Mutating a minibinder against an Actinoplanes enzyme

The starting design is a helical minibinder of 89 residues that rests against a catechol 2,3-dioxygenase-like lactoylglutathione lyase family enzyme from Actinoplanes. Every structure and binding effect here is computed, and none is measured.

Target sequence, possibly one domain of the enzyme: MRIRRISWLGVKTDSYQETRDFFADVAGLDVAYEKPDFAVFRMADGDLLEVFGPDADDPPEQFAAEKVVAGLLVDDIDEATATLRAAGIELLGPQQSGSDGYRWQHFRLPDGKVFELSTGPGAD

Starting binder: SKEMTLQELLRKYLYEYFARFRGEALAEEARSVSDDELEKLAKKHALEIRAEYEAAKAAGLAESEEGKLLPDVRTYISIIDRQDDLRNQ

This is the structural model for those sequences.
Amino acid sequence: MRIRRISWLGVKTDSYQETRDFFADVAGLDVAYEKPDFAVFRMADGDLLEVFGPDADDPPEQFAAEKVVAGLLVDDIDEATATLRAAGIELLGPQQSGSDGYRWQHFRLPDGKVFELSTGPGAD
Amino acid sequence: SKEMTLQELLRKYLYEYFARFRGEALAEEARSVSDDELEKLAKKHALEIRAEYEAAKAAGLAESEEGKLLPDVRTYISIIDRQDDLRNQ
Repeated sequence: MRIRRISWLGVKTDSYQETRDFFADVAGLDVAYEKPDFAVFRMADGDLLEVFGPDADDPPEQFAAEKVVAGLLVDDIDEATATLRAAGIELLGPQQSGSDGYRWQHFRLPDGKVFELSTGPGAD
Repeated sequence: SKEMTLQELLRKYLYEYFARFRGEALAEEARSVSDDELEKLAKKHALEIRAEYEAAKAAGLAESEEGKLLPDVRTYISIIDRQDDLRNQ
């Protein structure tokens, strides 16, 4: 299993406007998409940061209690998933697929923290 | 103020991508179809769009000082895919 970089970050916050304004105005991230209580920021390499406020429709149930979830880009998600299973790590829900061949899988560490594995064609 | 919907953003960047990299017929299709048909059109071409973008980037053809103005339709396809999966539990 080879983790290459953190390619996605999900941030849940009770203070949406302040958090959104930090990433947009102080950190200078590009606002790719925005609606009430939800923003998607694009990082320099095209990776995404998503901010969920309290009234956001759609934080995944798997990490509704988590403040921050990191997406870990791997070369081979099936190999990485097998490694996690062999180590006794709980996988959450089914593996998901995007239309461009991107795939992701949530998992939970023994202390309850949730992470995401991801991969896809030409994943950088 | 009015926010653009995810479909309006997809249409804008898919149109720009098709106009630059694929041709006028696909660009006109992206401009003219309904929101539901737009998402199907983007998904139908998603692998090819990503492959062409990555090839152009590797060849140095997609890089410019106007990079923030250059469309990245991959981003909006990714956002749509993630939003659909969040709704599906």

On binder helix 3, K43, A46, L47 and R50 lie against the target loop carrying S99 and D100. On helix 4, Y76 and I79 meet target Y33, D81 hydrogen-bonds to target S99, and R82 forms a salt bridge with target E116. Further along, D85 and L86 reach target W104 and P60, respectively.

Each trial mutates the parent sequence, meaning the best design so far, and is compared with it. Residues belong to the binder unless marked as the target's.

Does K43I+R50K compromise binding relative to the parent sequence? Yes, predicted binding is weaker. In the parent, K43 touches target S99 and R50 touches target D100. The variant cannot be placed reliably, so its contacts offer no explanation, and neither mutation can be singled out.

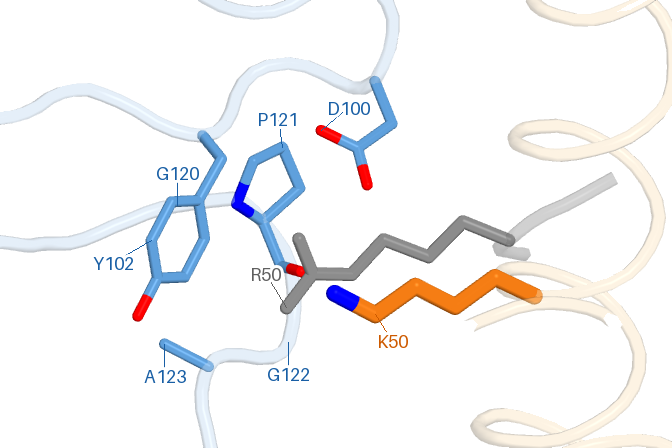
R50K is overlaid on the parent's pose near target D100, Y102 and P121, with the old side chain gray, the new one orange and target residues blue. Each close-up shows one of several predicted models, with close polar atoms joined by dashes; the discussion ignores those that don't recur across predictions.

How would I79L change the interaction with the target? It is predicted to weaken it. I79 nestles against target strand residues Y33 and V40, whereas the variant's position is uncertain. Leucine is similarly hydrophobic but branches further from the backbone, so shape may matter here.

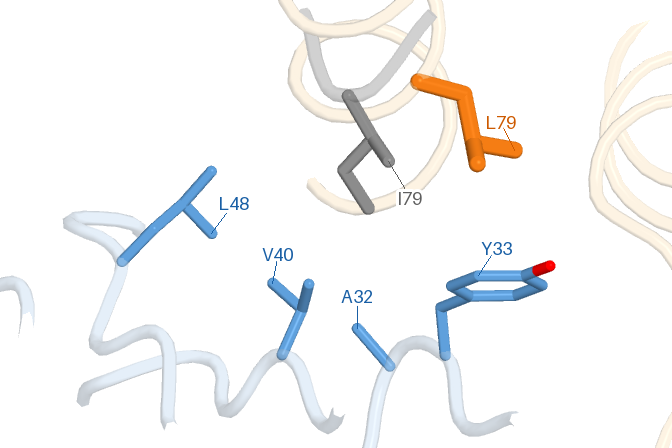
I79L is overlaid on the parent's pose beside target Y33 and V40.

Does I79L+D81L make the binder stick better? No, computed binding is worse, again without a dependable placement. Leucine cannot make D81's side-chain hydrogen bonds to target S99, but I79L is unfavorable alone, leaving D81L's share unclear.

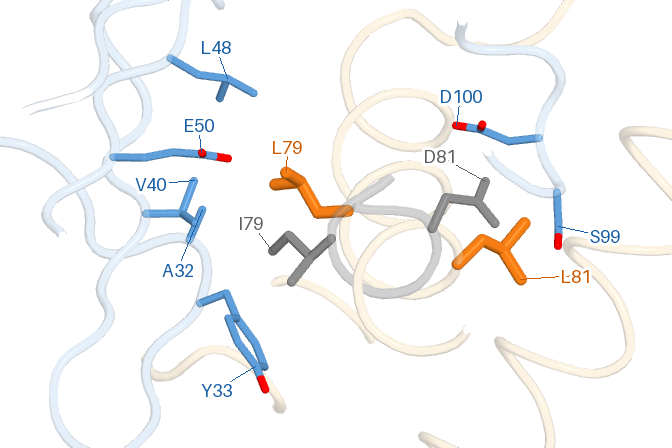
I79L+D81L appears with target Y33, V40, S99 and D100.

Does R74L+S78R compromise binding? No, it is a large predicted improvement, and the variant becomes the parent sequence. S78 has no steady partner, while R78 lies along target L48 and Y102 and forms a salt bridge with target D100. Position 74 only grazes target D100 before and after, and R50 and E54 gain contact with target P121. Arginine's reach and charge plausibly help, although the mutations are not tested separately.

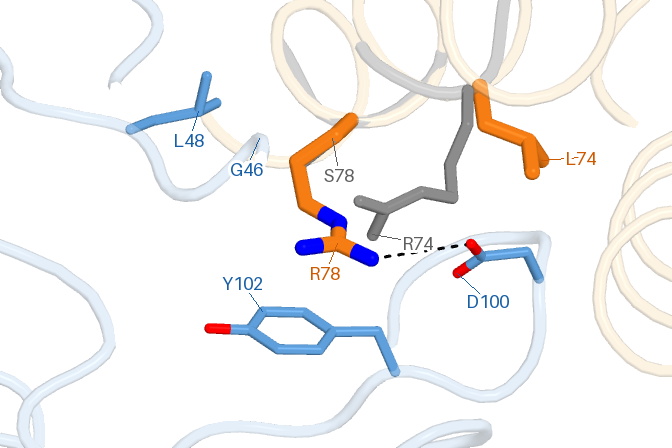
R74L+S78R is shown near target L48, D100 and Y102.

How would P71W+R78V change the interaction? It would weaken it, according to the prediction. W71 rests on target R42 and G46, where proline only brushes R42. However, V78 loses the salt bridge to target D100 and the contact with target Y102, which may outweigh any benefit from tryptophan.

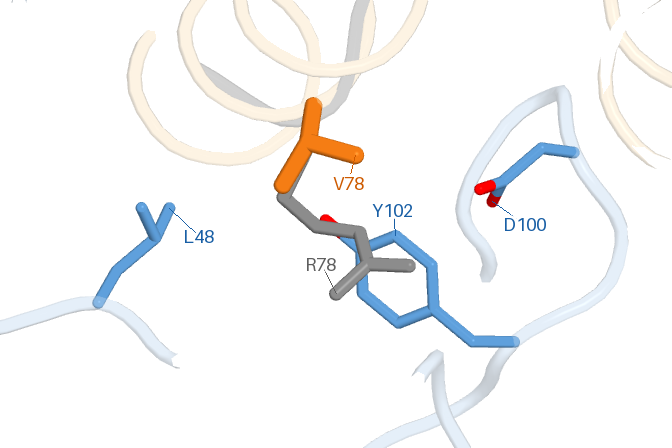
R78V is drawn with target L48, D100 and Y102.

Does L47S give the binder a better grip? No, predicted binding stays roughly where it was, and the parent is kept. Leucine's contact with target D100 gives way to a hydrogen bond with the backbone of target S99, perhaps an even trade.

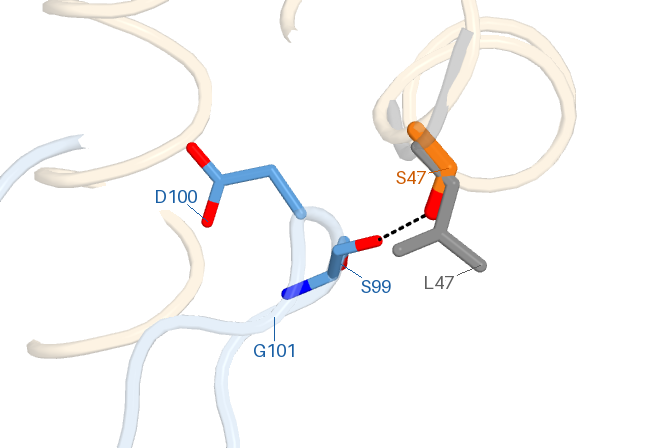
L47S sits beside target S99, D100 and G101.

Does E3Y+P71L compromise binding? No, modelled binding improves greatly, and both mutations are carried forward. E3 puts a negative charge beside target E34, whereas neutral Y3 lies along target E34, K35 and P36. L71 exchanges proline's glancing touch on target R42 for contact with target D45 and G46. Target D45 also gains a hydrogen bond from Y53 and a salt bridge from K57. Less repulsion and broader contact may both contribute.

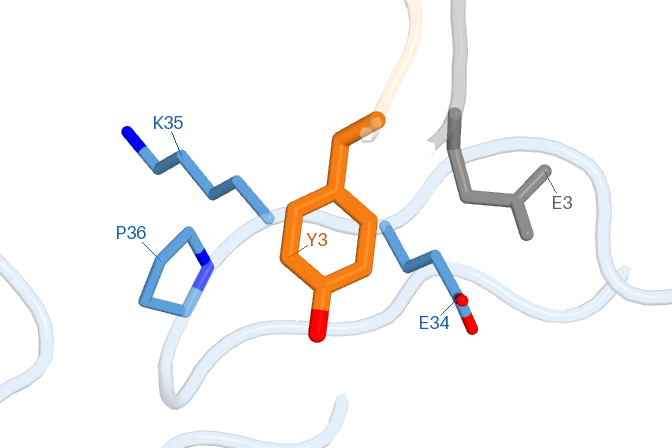
E3Y appears alongside target E34, K35 and P36.

How would L9R+R82E change the interaction? It is expected to weaken it greatly. Position 9 touches target Y33 either way. R82 lies against target W8 and W104 and pairs with target E50 and E116, while glutamate gives up these contacts and brings a like charge near target E50. R78 also loses its salt bridge. Charge reversal at an acidic site is a likely cause, though L9R may contribute.

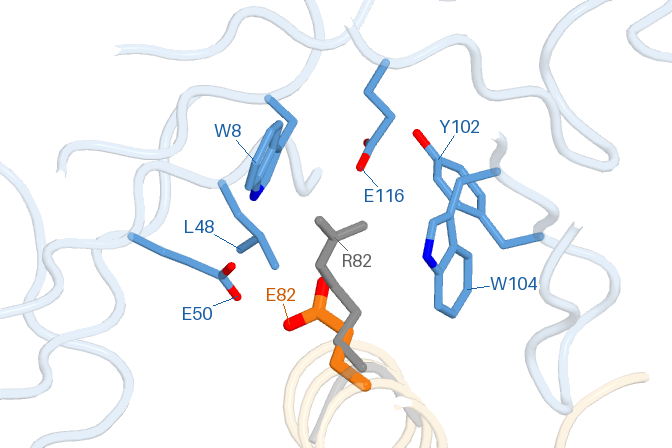
R82E is shown among target W8, E50, W104 and E116.

Does L86R make the binder stick better? Yes, it improves predicted binding and joins the parent sequence. Leucine leans on the target loop from D58 to P60. Arginine instead meets target F52 and forms a salt bridge with target E50, suggesting that this acidic region welcomes more positive charge.

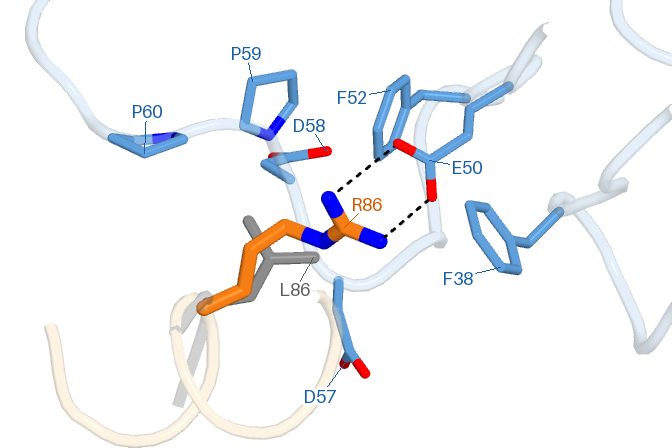
L86R is drawn with target E50, F52, D58 and P60.

Does L6M+K43S+I77S compromise binding? Yes, computed binding is far weaker. M6 retains contact with target Y33, S43 hydrogen-bonds to target S99 where lysine rested on it, and position 77 still just skims that residue. Elsewhere, L71 loses packing against target D45, and D81 against target S99. These modest changes do not clearly explain so large a decline.

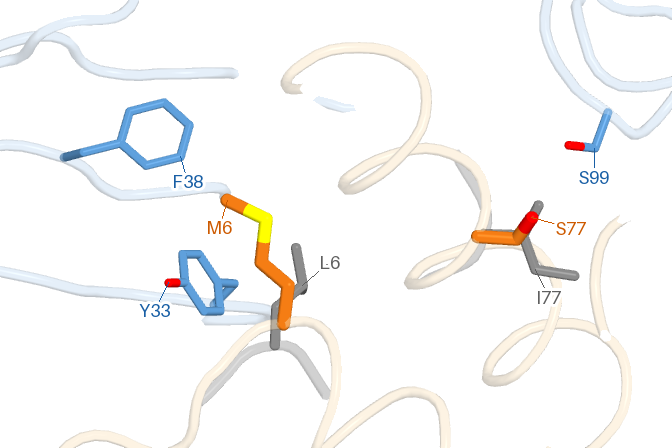
L6M and I77S appear with target Y33, F38 and S99.

How would A46G+R82A+R86Q change the interaction? It is predicted to weaken it sharply. G46 keeps little of alanine's contact with target S99 and D100, A82 scarcely reaches target W104, and Q86 turns to target D58 and P60. The salt bridges from positions 82 and 86 disappear, as does that of R78, so lost charge pairing is a plausible explanation.

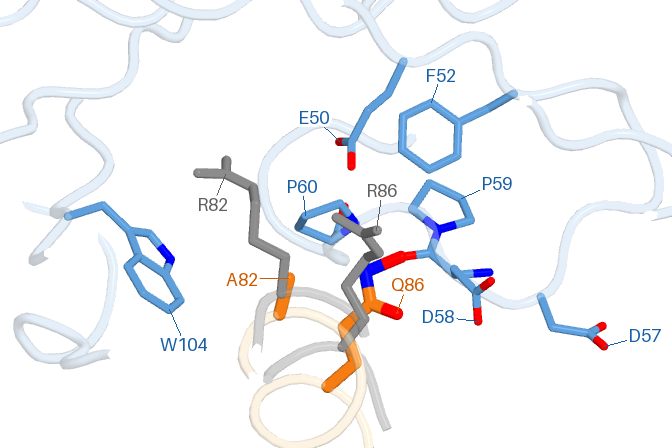
R82A and R86Q are shown near target E50, D58, P60 and W104.

Does D72R help the binder hold on? No, modelled binding is about the same, so D72 stays. Aspartate pairs with target R42. Arginine pairs with target D30 instead but sits near the positive target R42, which loses its hydrogen bond with T75. The gains and losses may cancel.

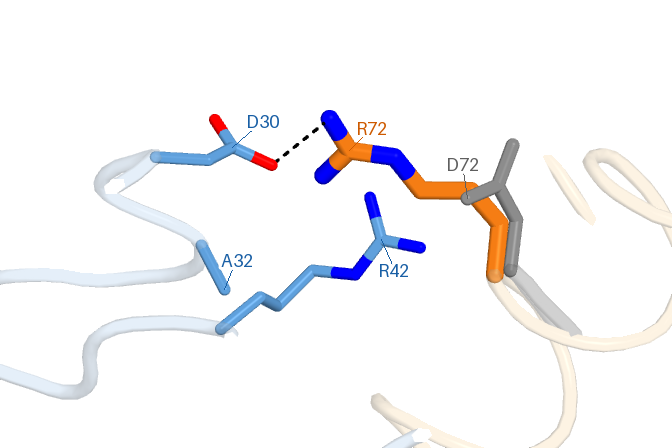
D72R is drawn with target D30, A32 and R42.

Does L47Y compromise binding? No, its predicted binding roughly matches that of the parent, which is retained. Tyrosine extends leucine's contact with target D100 to target S99 and G101, but covering more of this loop brings no evident benefit.

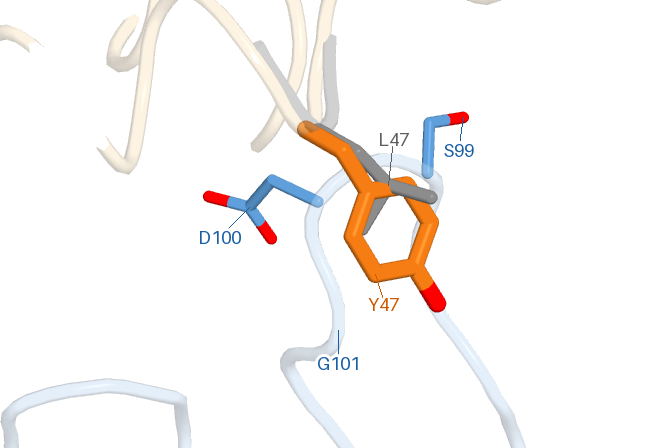
L47Y lies beside target S99, D100 and G101.

How would L74R+D81L change the interaction? It would weaken it greatly in the model, and the binder shifts position. R74 leaves target D100 to pair with target D124, near the positive target R5. L81 meets target P121 and G122 in place of aspartate's hydrogen bonds to target S99, while A46 and R50 lose contact with target D100. Those hydrogen bonds may help position the binder, but D81L is not isolated here.

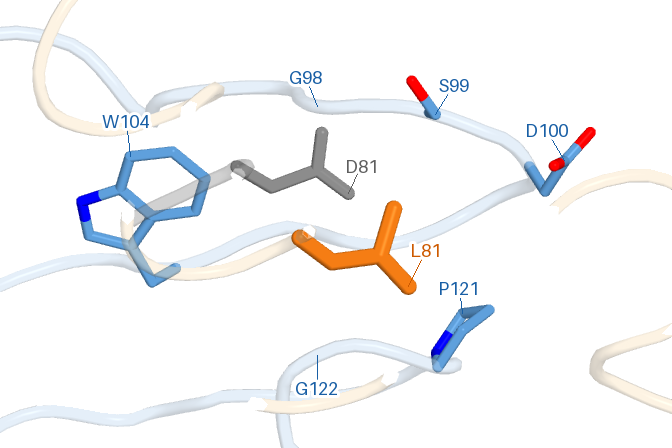
D81L appears with target S99, D100, P121 and G122.

Does M4R+L70I+D85A make the binder stick better? Yes, predicted binding improves, and all three mutations enter the parent sequence. Position 4 still only brushes target Y33 and E34, and position 70 still has no steady partner. A85 keeps contact with target Q96 and W104 but gives up aspartate's hydrogen bond to the former. The contacts do not explain the gain.

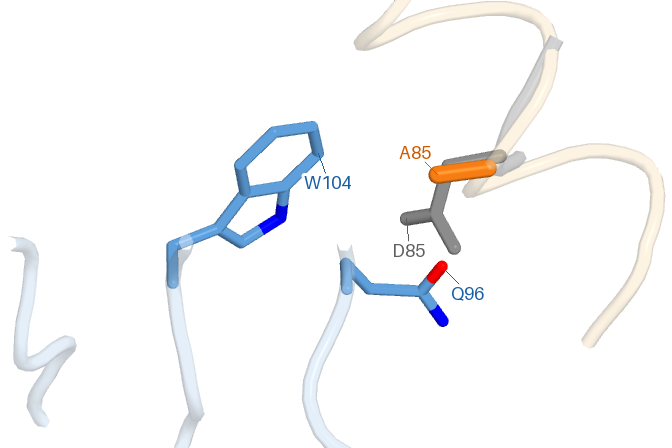
D85A is shown beside target Q96 and W104.

Does L47K+Y76V compromise binding? Yes, it is expected to. Position 47 touches target D100 either way, but valine loses Y76's packing and hydrogen bond to the backbone of target A32. L71 also loses contact with target D45. Since position 47 tolerates serine and tyrosine, Y76V is the likelier cause, though it is not tested alone.

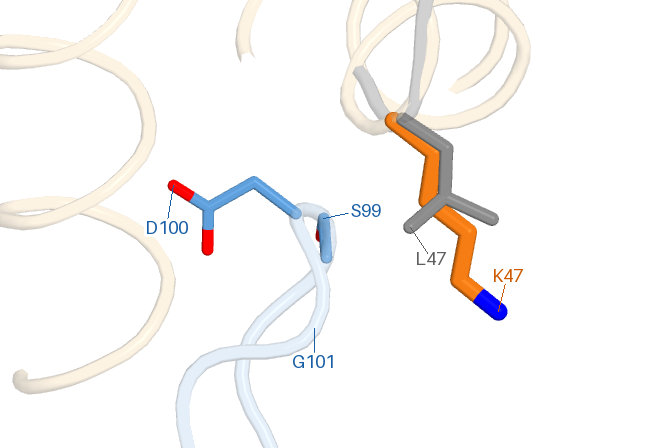
L47K is drawn near target S99, D100 and G101.

How would L6H+R82Q change the interaction? The prediction is a much weaker one. H6 stays against target Y33, as leucine does. Q82 keeps contact with target W104 but loses target W8 and the salt bridges to target E50 and E116, and R78 leaves target L48. A neutral amide seems a poor substitute for arginine here, although L6H may also carry a cost.

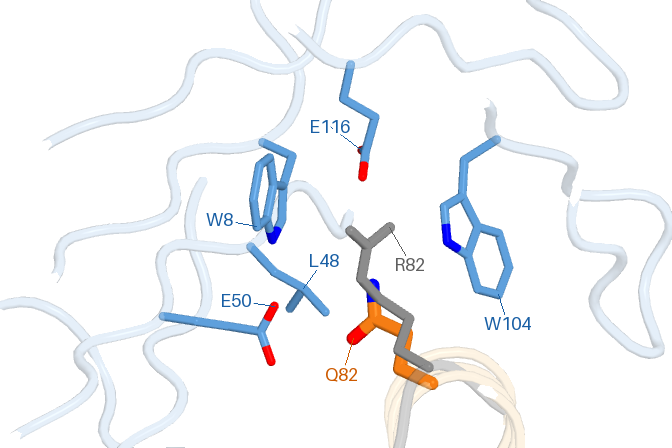
R82Q appears among target W8, E50, W104 and E116.

Does R50M+D72E tighten the binder's hold? No, computed binding is worse. M50 still touches target D100 and P121 but cannot form arginine's salt bridge to the aspartate. E72 preserves the pairing with target R42 while approaching the negative target D30. Either electrostatic change could be responsible.

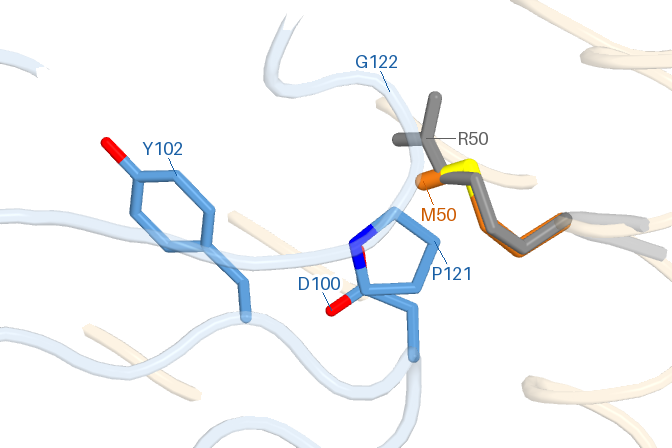
R50M is shown with target D100, Y102 and P121.

Does Y76F+R78V compromise binding? Yes, predicted binding weakens. F76 still touches target A32 but lacks the hydroxyl that bonds to its backbone. V78 retains contact with target L48 while losing target Y102 and the salt bridge to target D100. Y53 and K57 also let go of target D45, so the cost may be spread across these polar contacts.

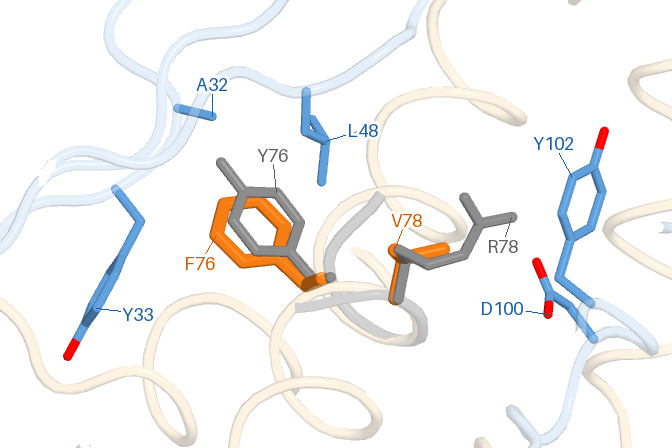
Y76F+R78V is drawn with target A32, L48, D100 and Y102.

The best design overall carries E3Y+M4R+L70I+P71L+R74L+S78R+D85A+L86R. It is predicted to bind far better than the start, and its interface is modelled with confidence.

Final sequence: SKYRTLQELLRKYLYEYFARFRGEALAEEARSVSDDELEKLAKKHALEIRAEYEAAKAAGLAESEEGKLILDVLTYIRIIDRQDARRNQ

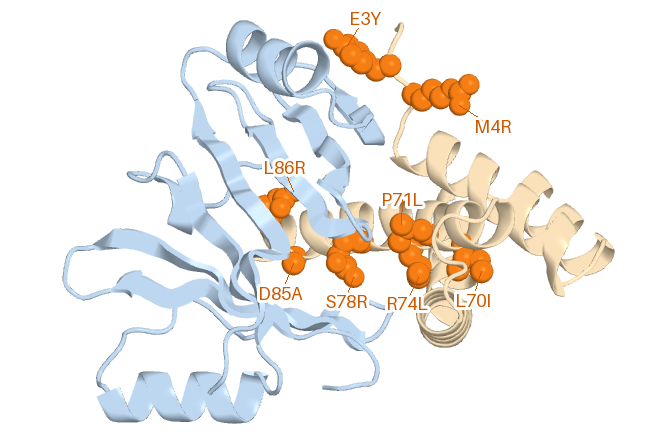
The whole final complex shows the target in pale blue and the binder in pale orange, with side chains that differ from the start as orange spheres.

The predictions favor arginines facing this target's acidic residues: R50 and R78 at target D100, R82 at target E50 and E116, and R86 at target E50. Their long side chains also rest against nearby aromatic or nonpolar groups. Only R86 has its benefit isolated by a single mutation.

Around these charges, the favored designs keep isoleucine at 79 against target Y33 and V40, with Y76 and D81 hydrogen-bonding to target A32 and S99, respectively. They also place tyrosine at 3 along target E34 to P36 and leucine at 71 beside target D45 and G46. There is more freedom at 47, which accepts serine or tyrosine, and at 72, which accepts arginine.

The predictions argue against leucine at 79. With the caution that these mutations come in combinations, they also argue against replacing R50, shortening R78, removing the hydrogen-bonding groups at 76 or 81, and especially putting a neutral or acidic residue at 82.